The starting design is a 121-residue nanobody (VHH) set against a site made largely of strands on Imm1, an immunity protein from Paenibacillus.

Target sequence: MIKSISIDAWNGATFKEEIVVNPTWTDTLSILRKLDGDKFTLVFFEVSDTDSALVGGGPEYFIVSITIDDSIYTLMNDKQGNSEIPLVAGGQLGNYCDNICIELIPMLEVIRYFYETGKLLELHKWKQE

Starting design: EVQLLESGGGLVQPGGSLRLSCAASGFRLRLYAMSWVRQAPGKGPEWVSGIIPIGGVTYYAASVKGRFTISRDNSKNTLYLQMNSLRAEDTAVYYCARVNGPEFDPEDDPRGQGTLVTVSS

Co-folded model of the target and the binder:
């Protein structure tokens, strides 16, 4: 069960967290769709002290990281990892290997599964960090 | 109240190693880009390394790349800097900083009180 979801809302060099407690899936979808790589760059899902998720970036590509029992898993696509994509997450520009830069639909699929079950959607590839 | 507390500094011989820690409180370290900044006596602050909250992305100044490793432990809300192959020019007070804007800013990013690293034979 997701206890809360938060998103950063940047204004220059500072941000405010916008928090929804006990979010519905409709709430979650609305928040994830705000990610634009500019004002809104990072969504945090709190489940417990050991379980959480982060989605960063937008508007086209996202980094998806899910933590279960303190183990961090990053969602992978099928690309070779031979190039990098610039994305803004947590208000910071970073260069990310293209094999972890996830498009909208796969991101929503794995996050919905996590929202419903608390687990990784194992049909996808995950890199344990 | 946002607090950053650096530790782990000391006197070490050239070629030696140290591991610095930065305990953060008043905010979730996982949600912020973080950096290490150093300041040698009589010099301005120098950015050393940074870490972005997602994707395992880290950055290093050219002078330390290959020798220093930034990491963090989100469960302990703690940032680390592993420093290997230390040189006399690494002597400085090292600060942990919370990145406050779109880029690392060694002058203006909020930082702790620092921990002194002295590399001397």
């Amino acid at each position: 069960m997701i206890k809360s979801i938060s998103i950063d809302a940047w204004n220059g060099a500072t941000f405010k967290e916008e928090i929804v407690v006990n979010p519905t899936w409709t709430d979650t979808l609305s928040i994830l769709r705000k990610l634009d790589g500019d004002k809104f760059t990072l969504v945090f899902f709190e489940v417990s002290d050991t379980d959480s998720a982060l989605v960063g970036g937008g508007p086209e590509y996202f980094i998806v990281s899910i933590t279960i029992d303190d183990s961090i898993y990053t969602l992978m696509n099928d690309k070779q990892g031979n190039s990098e994509i610039p994305l803004v997450a947590g208000g910071q520009l970073g260069n990310y290997c293209d094999n972890i830069c996830i498009e909208l639909i796969p991101m929503l699929e794995v996050i919905r599964y996590f929202y419903e079950t608390g687990k990784l959607l194992e049909l996808h590839k995950w890199k344990q960090e | 109240e946002v607090q950053l507390l650096e530790s782990g500094g000391g006197l070490v011989q050239p070629g030696g190693s140290l591991r610095l820690s930065c305990a953060a409180s008043g905010f979730r370290l996982r949600l912020y880009a973080m950096s290490w900044v150093r300041q040698a006596p009589g010099k301005g602050p120098e950015w050393v390394s940074g870490i972005i909250p997602i994707g395992g992305v880290t950055y290093y100044a050219a002078s330390v790349k290959g020798r220093f490793t930034i990491s963090r432990d989100n469960s302990k809300n703690t940032l680390y800097l592993q420093m290997n192959s230390l040189r006399a020019e690494d002597t400085a007070v090292y600060y942990c900083a919370r990145v406050n804007g779109p880029e690392f800013d060694p002058e203006d990013d909020p930082r702790g009180q620092g921990t002194l690293v002295t590399v001397s034979s």

All structures and binding outcomes here are in silico predictions, not measurements. Numbering is sequential along each chain and follows no antibody scheme.

In the binder's CDR1, R28, R30 and L31 gather on target F44, R28 forms a salt bridge with target E46, and Y32 meets target F15. In CDR2, P53 touches target L42, I54 lies across target L42, L54, V55, I63 and S65, and V57 rests on target Y96. Binder A33, I52, V99 and G101 surround target Q92.

## Variant 1: position 53

With P to V at position 53, predicted affinity rises above that of the starting design. Proline touches target L42, while valine reaches both L42 and A89, though binder I54 leaves L42. The branched side chain plausibly covers this nonpolar patch better. The mutation is kept.

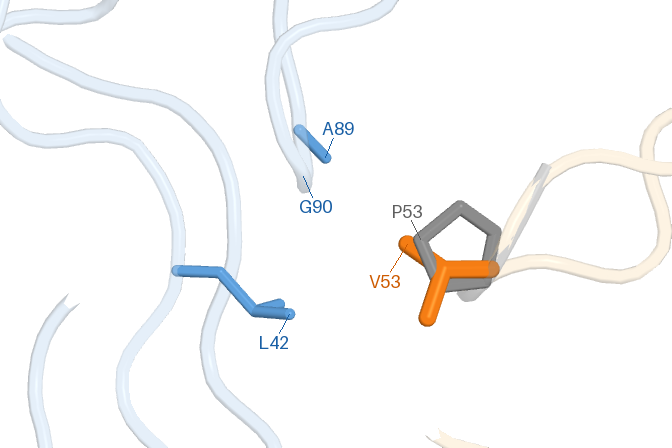
P to V at position 53, with the old side chain gray, the new one orange, and target L42, A89 and G90 blue. In every panel, a dashed line is a polar contact in that particular model; the text follows the consensus of the predictions, so the two can differ.

## Variant 2: positions 32 and 57

The computed outcome of Y to F at position 32 and V to T at position 57 is a gain in binding. Tyrosine only grazes target F15, whereas phenylalanine settles against W10 and F15, an aromatic pair that may prefer the less polar ring. Binder position 57 lets go of target Y96, which binder I52 picks up.

Binder R28 switches its salt bridge from target E46 to E17. Binder P102 gains a backbone hydrogen bond with target L93, while binder Y59 and G101 lose theirs to target N95 and Q92. Both mutations carry forward, their separate effects unknown.

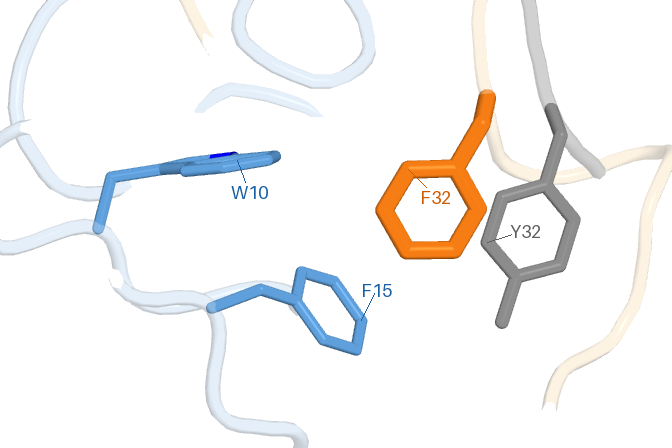
Y to F at position 32, beside target W10 and F15.

## Variant 3: position 54

The variant with I to L at position 54 is predicted to bind far less strongly. Leucine keeps target L54 and I63 but trades V55 and S65 for L42, G56 and A89. Binder F32 also leaves target W10. Both side chains are hydrophobic and equal in size, so branching probably matters here. Isoleucine stays.

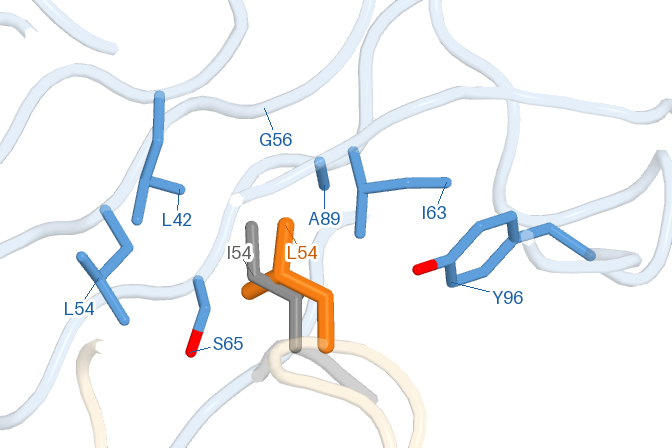
I to L at position 54, among target L42, L54, G56, I63, S65 and A89.

## Variant 4: position 30

In the model, the variant with R to F at position 30 seems to bind much less strongly than the running best. Both side chains lie on target F44, but only arginine hydrogen-bonds to target S52. An aromatic contact apparently cannot replace that polar link, and R30 remains.

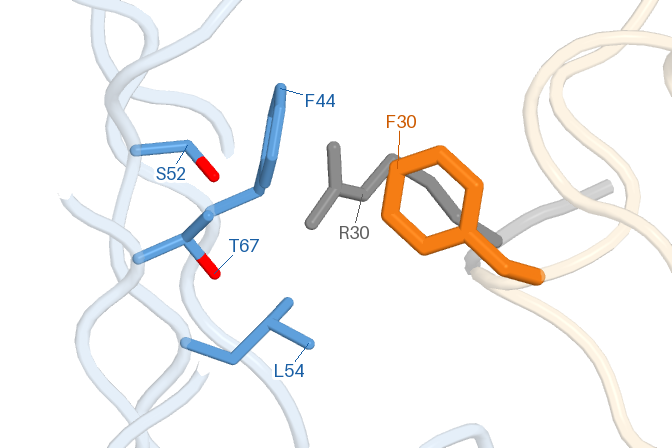
R to F at position 30, near target F44, S52, L54 and T67.

## Variant 5: position 33

With A to L at position 33, modelled affinity sinks far below the running best. Alanine sits against target Q92, and the leucine variant cannot be placed reliably. Crowding is a reasonable guess. The mutation is dropped.

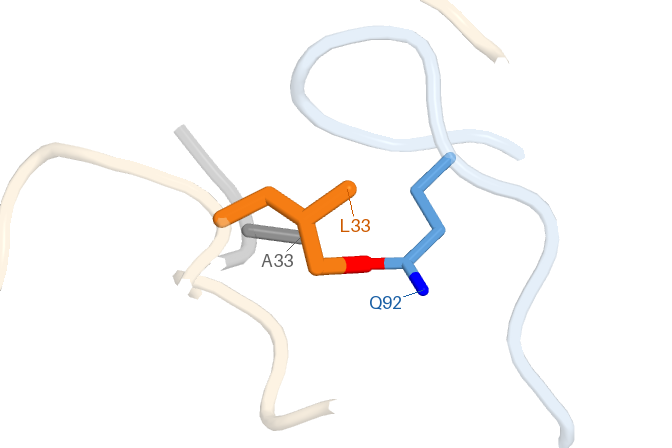
A to L at position 33, next to target Q92.

## Variant 6: position 28

The predicted outcome of R to Q at position 28 is a large loss of binding. Arginine pairs with target E17, hydrogen-bonds to S6 and leans on F44. The variant has no dependable pose, but neutral glutamine cannot form a salt bridge, which may account for the loss. R28 stays.

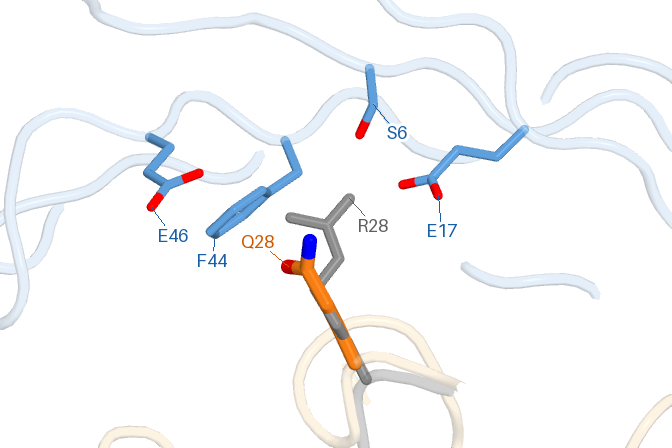
R to Q at position 28, with target S6, E17, F44 and E46.

## Variant 7: position 98

The variant with R to F at position 98 is expected to bind far less strongly. This CDR3 arginine merely brushes target F15, while phenylalanine presses on target W10 and Q92. However, binder I52 leaves target Y96 and binder P102 loses its backbone bond, suggesting that the ring unsettles the loops. It is not kept.

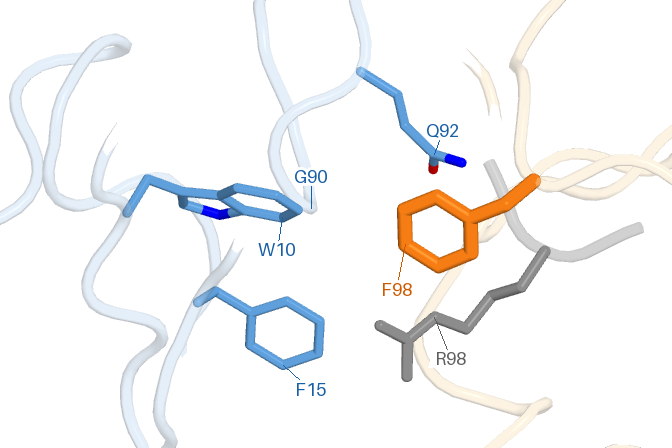
R to F at position 98, near target W10, F15, G90 and Q92.

## Variant 8: positions 31 and 54

With L to A at position 31 and I to L at position 54, the modelled variant seems to bind much less strongly than the running best. Its placement is uncertain. Alanine probably cannot span target L42 and F44 as binder L31 does, but the position 54 mutation is already costly alone, so alanine's share is unknown. Both are dropped.

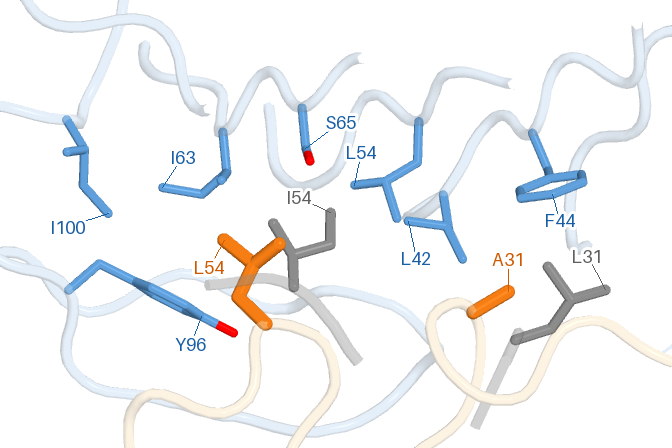
L to A at position 31 and I to L at position 54, with target L42, F44, L54, I63 and S65.

## Variant 9: positions 52 and 100

With I to V at position 52 and N to Y at position 100, predicted affinity falls below the running best. Valine keeps the contact with target Y96, position 100 shifts from target A13 to W10, and binder Y59 bonds to the backbone of target N95. These contacts do not explain the decline. Neither mutation stays.

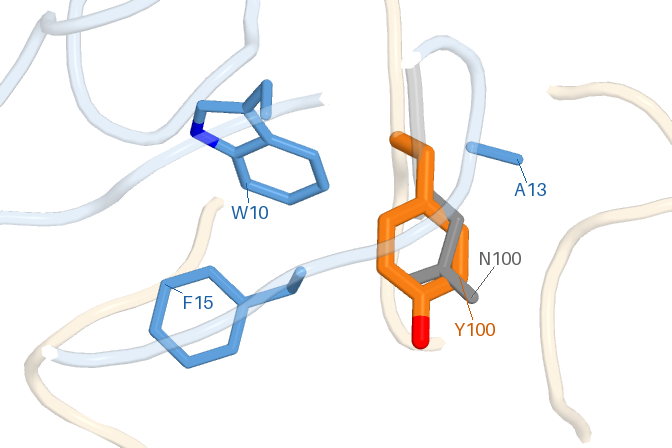
N to Y at position 100, beside target W10, A13 and F15.

## Variant 10: position 104

The computed outcome of F to H at position 104 is a loss of binding. Phenylalanine skims target Q92, and histidine makes no lasting contact. Binder P102 loses its bond to target L93, so the more hydrophobic ring may help indirectly by shaping CDR3. F104 remains.

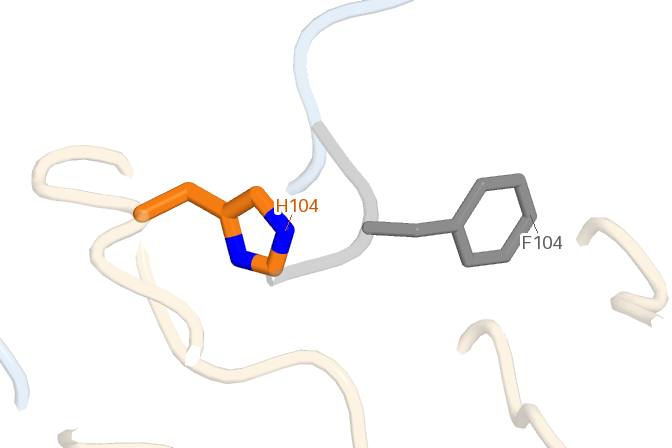
F to H at position 104, with the old binder laid onto the new pose and no target residue near enough to draw.

## Variant 11: positions 30 and 55

The variant with R to A at position 30 and G to L at position 55 is predicted to bind far less strongly. Where glycine hardly reaches the target, leucine meets its I63, T74, Y96 and I100. Alanine, however, gives up target F44 and S52. That loss may outweigh the added packing, in line with variant 4, though the effects are not separated. Both are discarded.

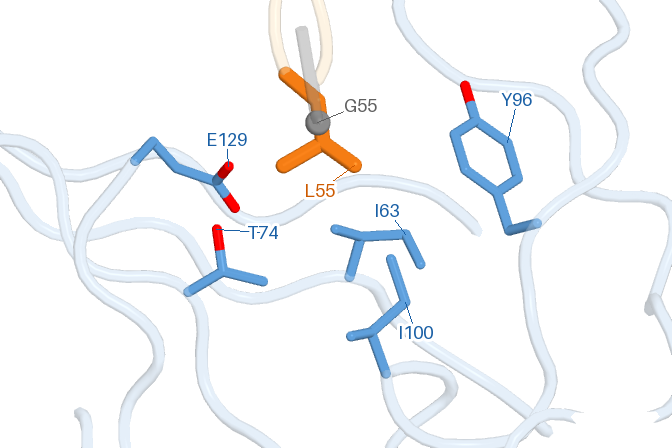
G to L at position 55, among target I63, T74, Y96, I100 and E129.

## Variant 12: positions 33 and 52

With A to G at position 33 and I to N at position 52, the modelled variant seems to bind more strongly than the running best. Glycine eases away from target Q92. Asparagine keeps isoleucine's packing against target Y96 and adds a hydrogen bond to it. An amide suits a partly polar tyrosine, and glycine may make room, but neither can be credited alone. Both carry forward.

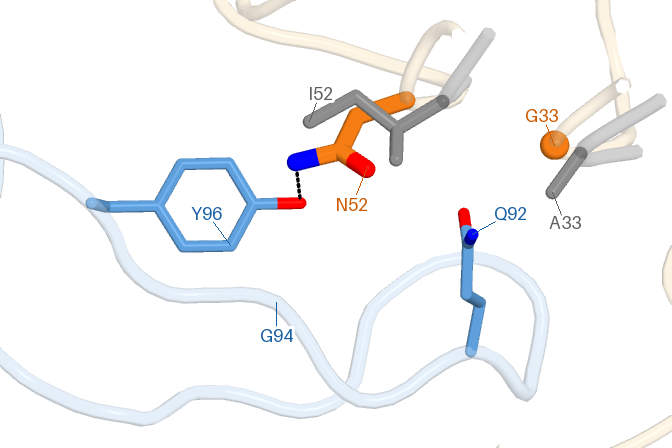
A to G at position 33 and I to N at position 52, with target Q92, G94 and Y96.

## Variant 13: positions 55 and 102

With G to T at position 55 and P to S at position 102, predicted affinity stays about level with the running best. Threonine firms up a faint contact with target T74, while serine loses the backbone bond to target L93. Elsewhere, CDR1 gains contacts as binder V53 and I54 shed some, perhaps cancelling out. The running best is unchanged.

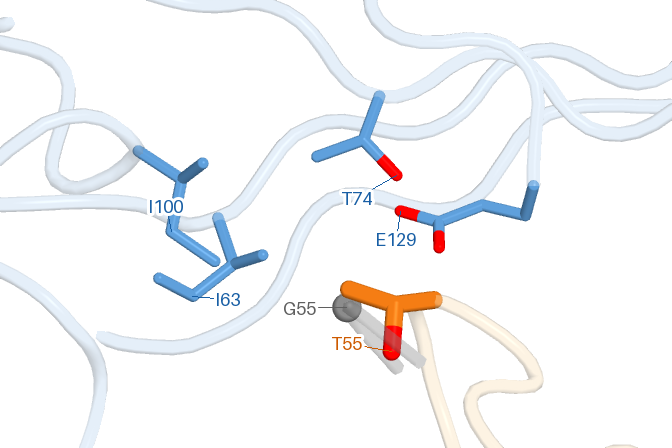
G to T at position 55, near target I63, T74, I100 and E129.

## Variant 14: positions 99 and 101

The computed outcome of V to T at position 99 and G to L at position 101 is a large loss of binding. Polar threonine loosens valine's contact with target Q92, and leucine, like glycine, only grazes target L93. Binder G33 and N100 pick up target Q92, but binder P102 loses its backbone bond, hinting at a rearranged CDR3. Neither mutation is kept.

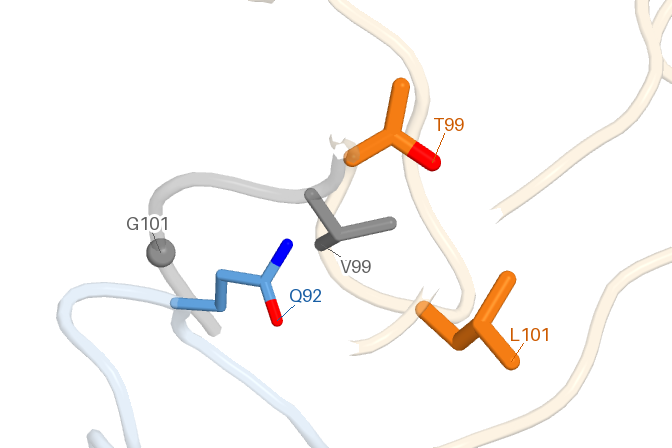
V to T at position 99 and G to L at position 101, near target Q92, with the old binder laid onto the new pose.

## Variant 15: positions 55 and 100

The variant with G to A at position 55 and N to D at position 100 is expected to bind less strongly. Both old residues touch the target lightly, whereas alanine rests on target Y96 and aspartate on target W10 and A13. A charge against that nonpolar pair may be costly, though alanine could also contribute. Both are dropped.

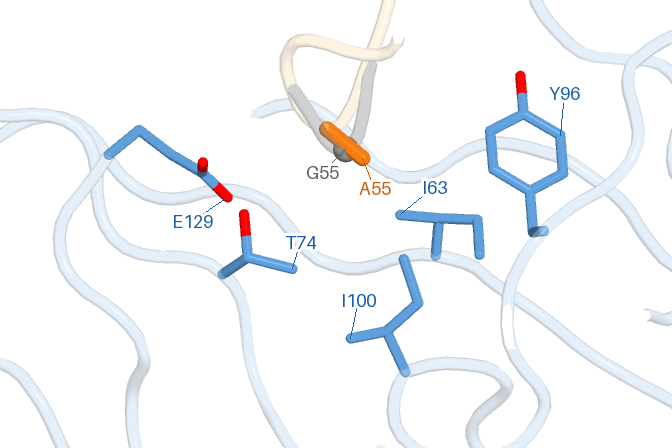
G to A at position 55, among target I63, T74, Y96, I100 and E129.

## Variant 16: position 33

In the model, the variant with G to L at position 33 seems to bind much less strongly than the running best. Glycine just brushes target Q92, and leucine again yields no reliable placement, supporting the idea that space is tight. G33 stays.

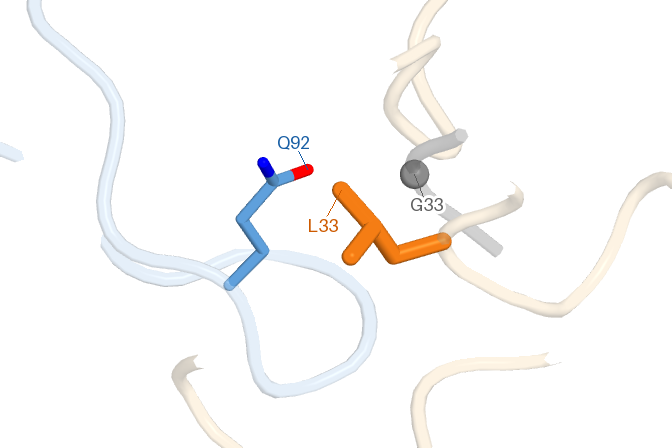
G to L at position 33, next to target Q92.

## Variant 17: positions 30 and 33

With R to M at position 30 and G to Y at position 33, predicted affinity sinks far below the running best. The pose is too uncertain to read. Methionine lacks arginine's polar tip for target S52, and tyrosine may crowd target Q92, so either could be responsible. Neither is kept.

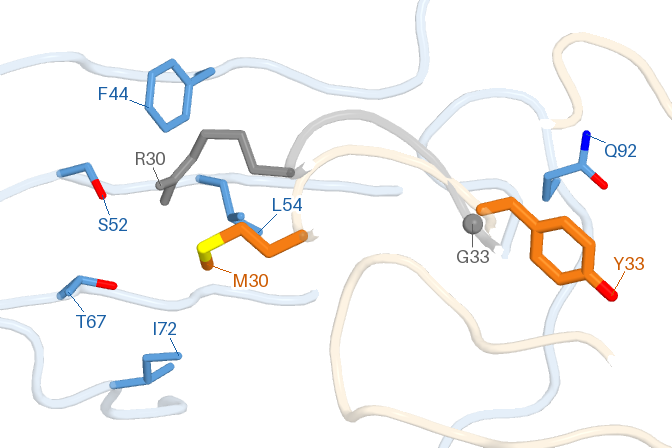
R to M at position 30 and G to Y at position 33, with target F44, S52 and Q92.

## The final design

Variant 12 is the overall best, carrying F32, G33, N52, V53 and T57. Its predicted binding is far better than the starting design's, and confidence in its modelled interface is moderate.

Final design: EVQLLESGGGLVQPGGSLRLSCAASGFRLRLFGMSWVRQAPGKGPEWVSGINVIGGTTYYAASVKGRFTISRDNSKNTLYLQMNSLRAEDTAVYYCARVNGPEFDPEDDPRGQGTLVTVSS

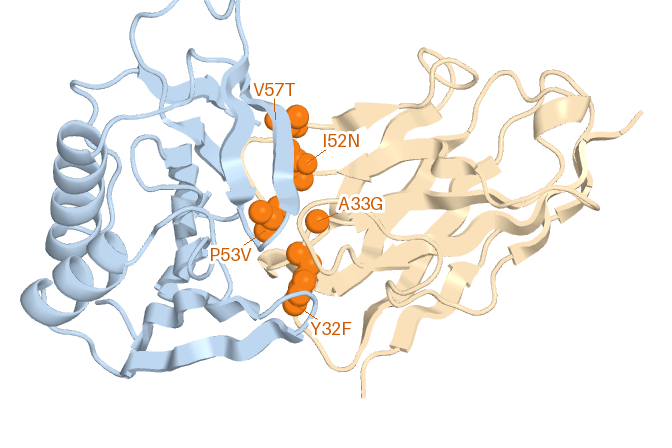
The whole final complex, with the target pale blue, the binder pale orange, and side chains that differ from the start as orange spheres.

In CDR1, the predictions favor arginines at positions 28 and 30, which lie on target F44 while reaching target E17 and S52 respectively. Nonpolar binder L31 covers target L42 and F44, and aromatic F32 meets target W10 and F15.

In CDR2, they favor beta-branched hydrophobic residues: V53 against target L42 and A89, and I54 on the patch around target L54 and I63. Binder N52 and Y59 supply hydrogen bonds to target Y96 and the backbone of N95. In CDR3, V99 rests on target Q92 and P102 bonds to target L93, although one variant loses that bond without a net cost.

The predictions argue against bulk at position 33, leucine at position 54 and replacing either CDR1 arginine. No variant that alters G55 or CDR3 improves on the running best, even when it adds contacts.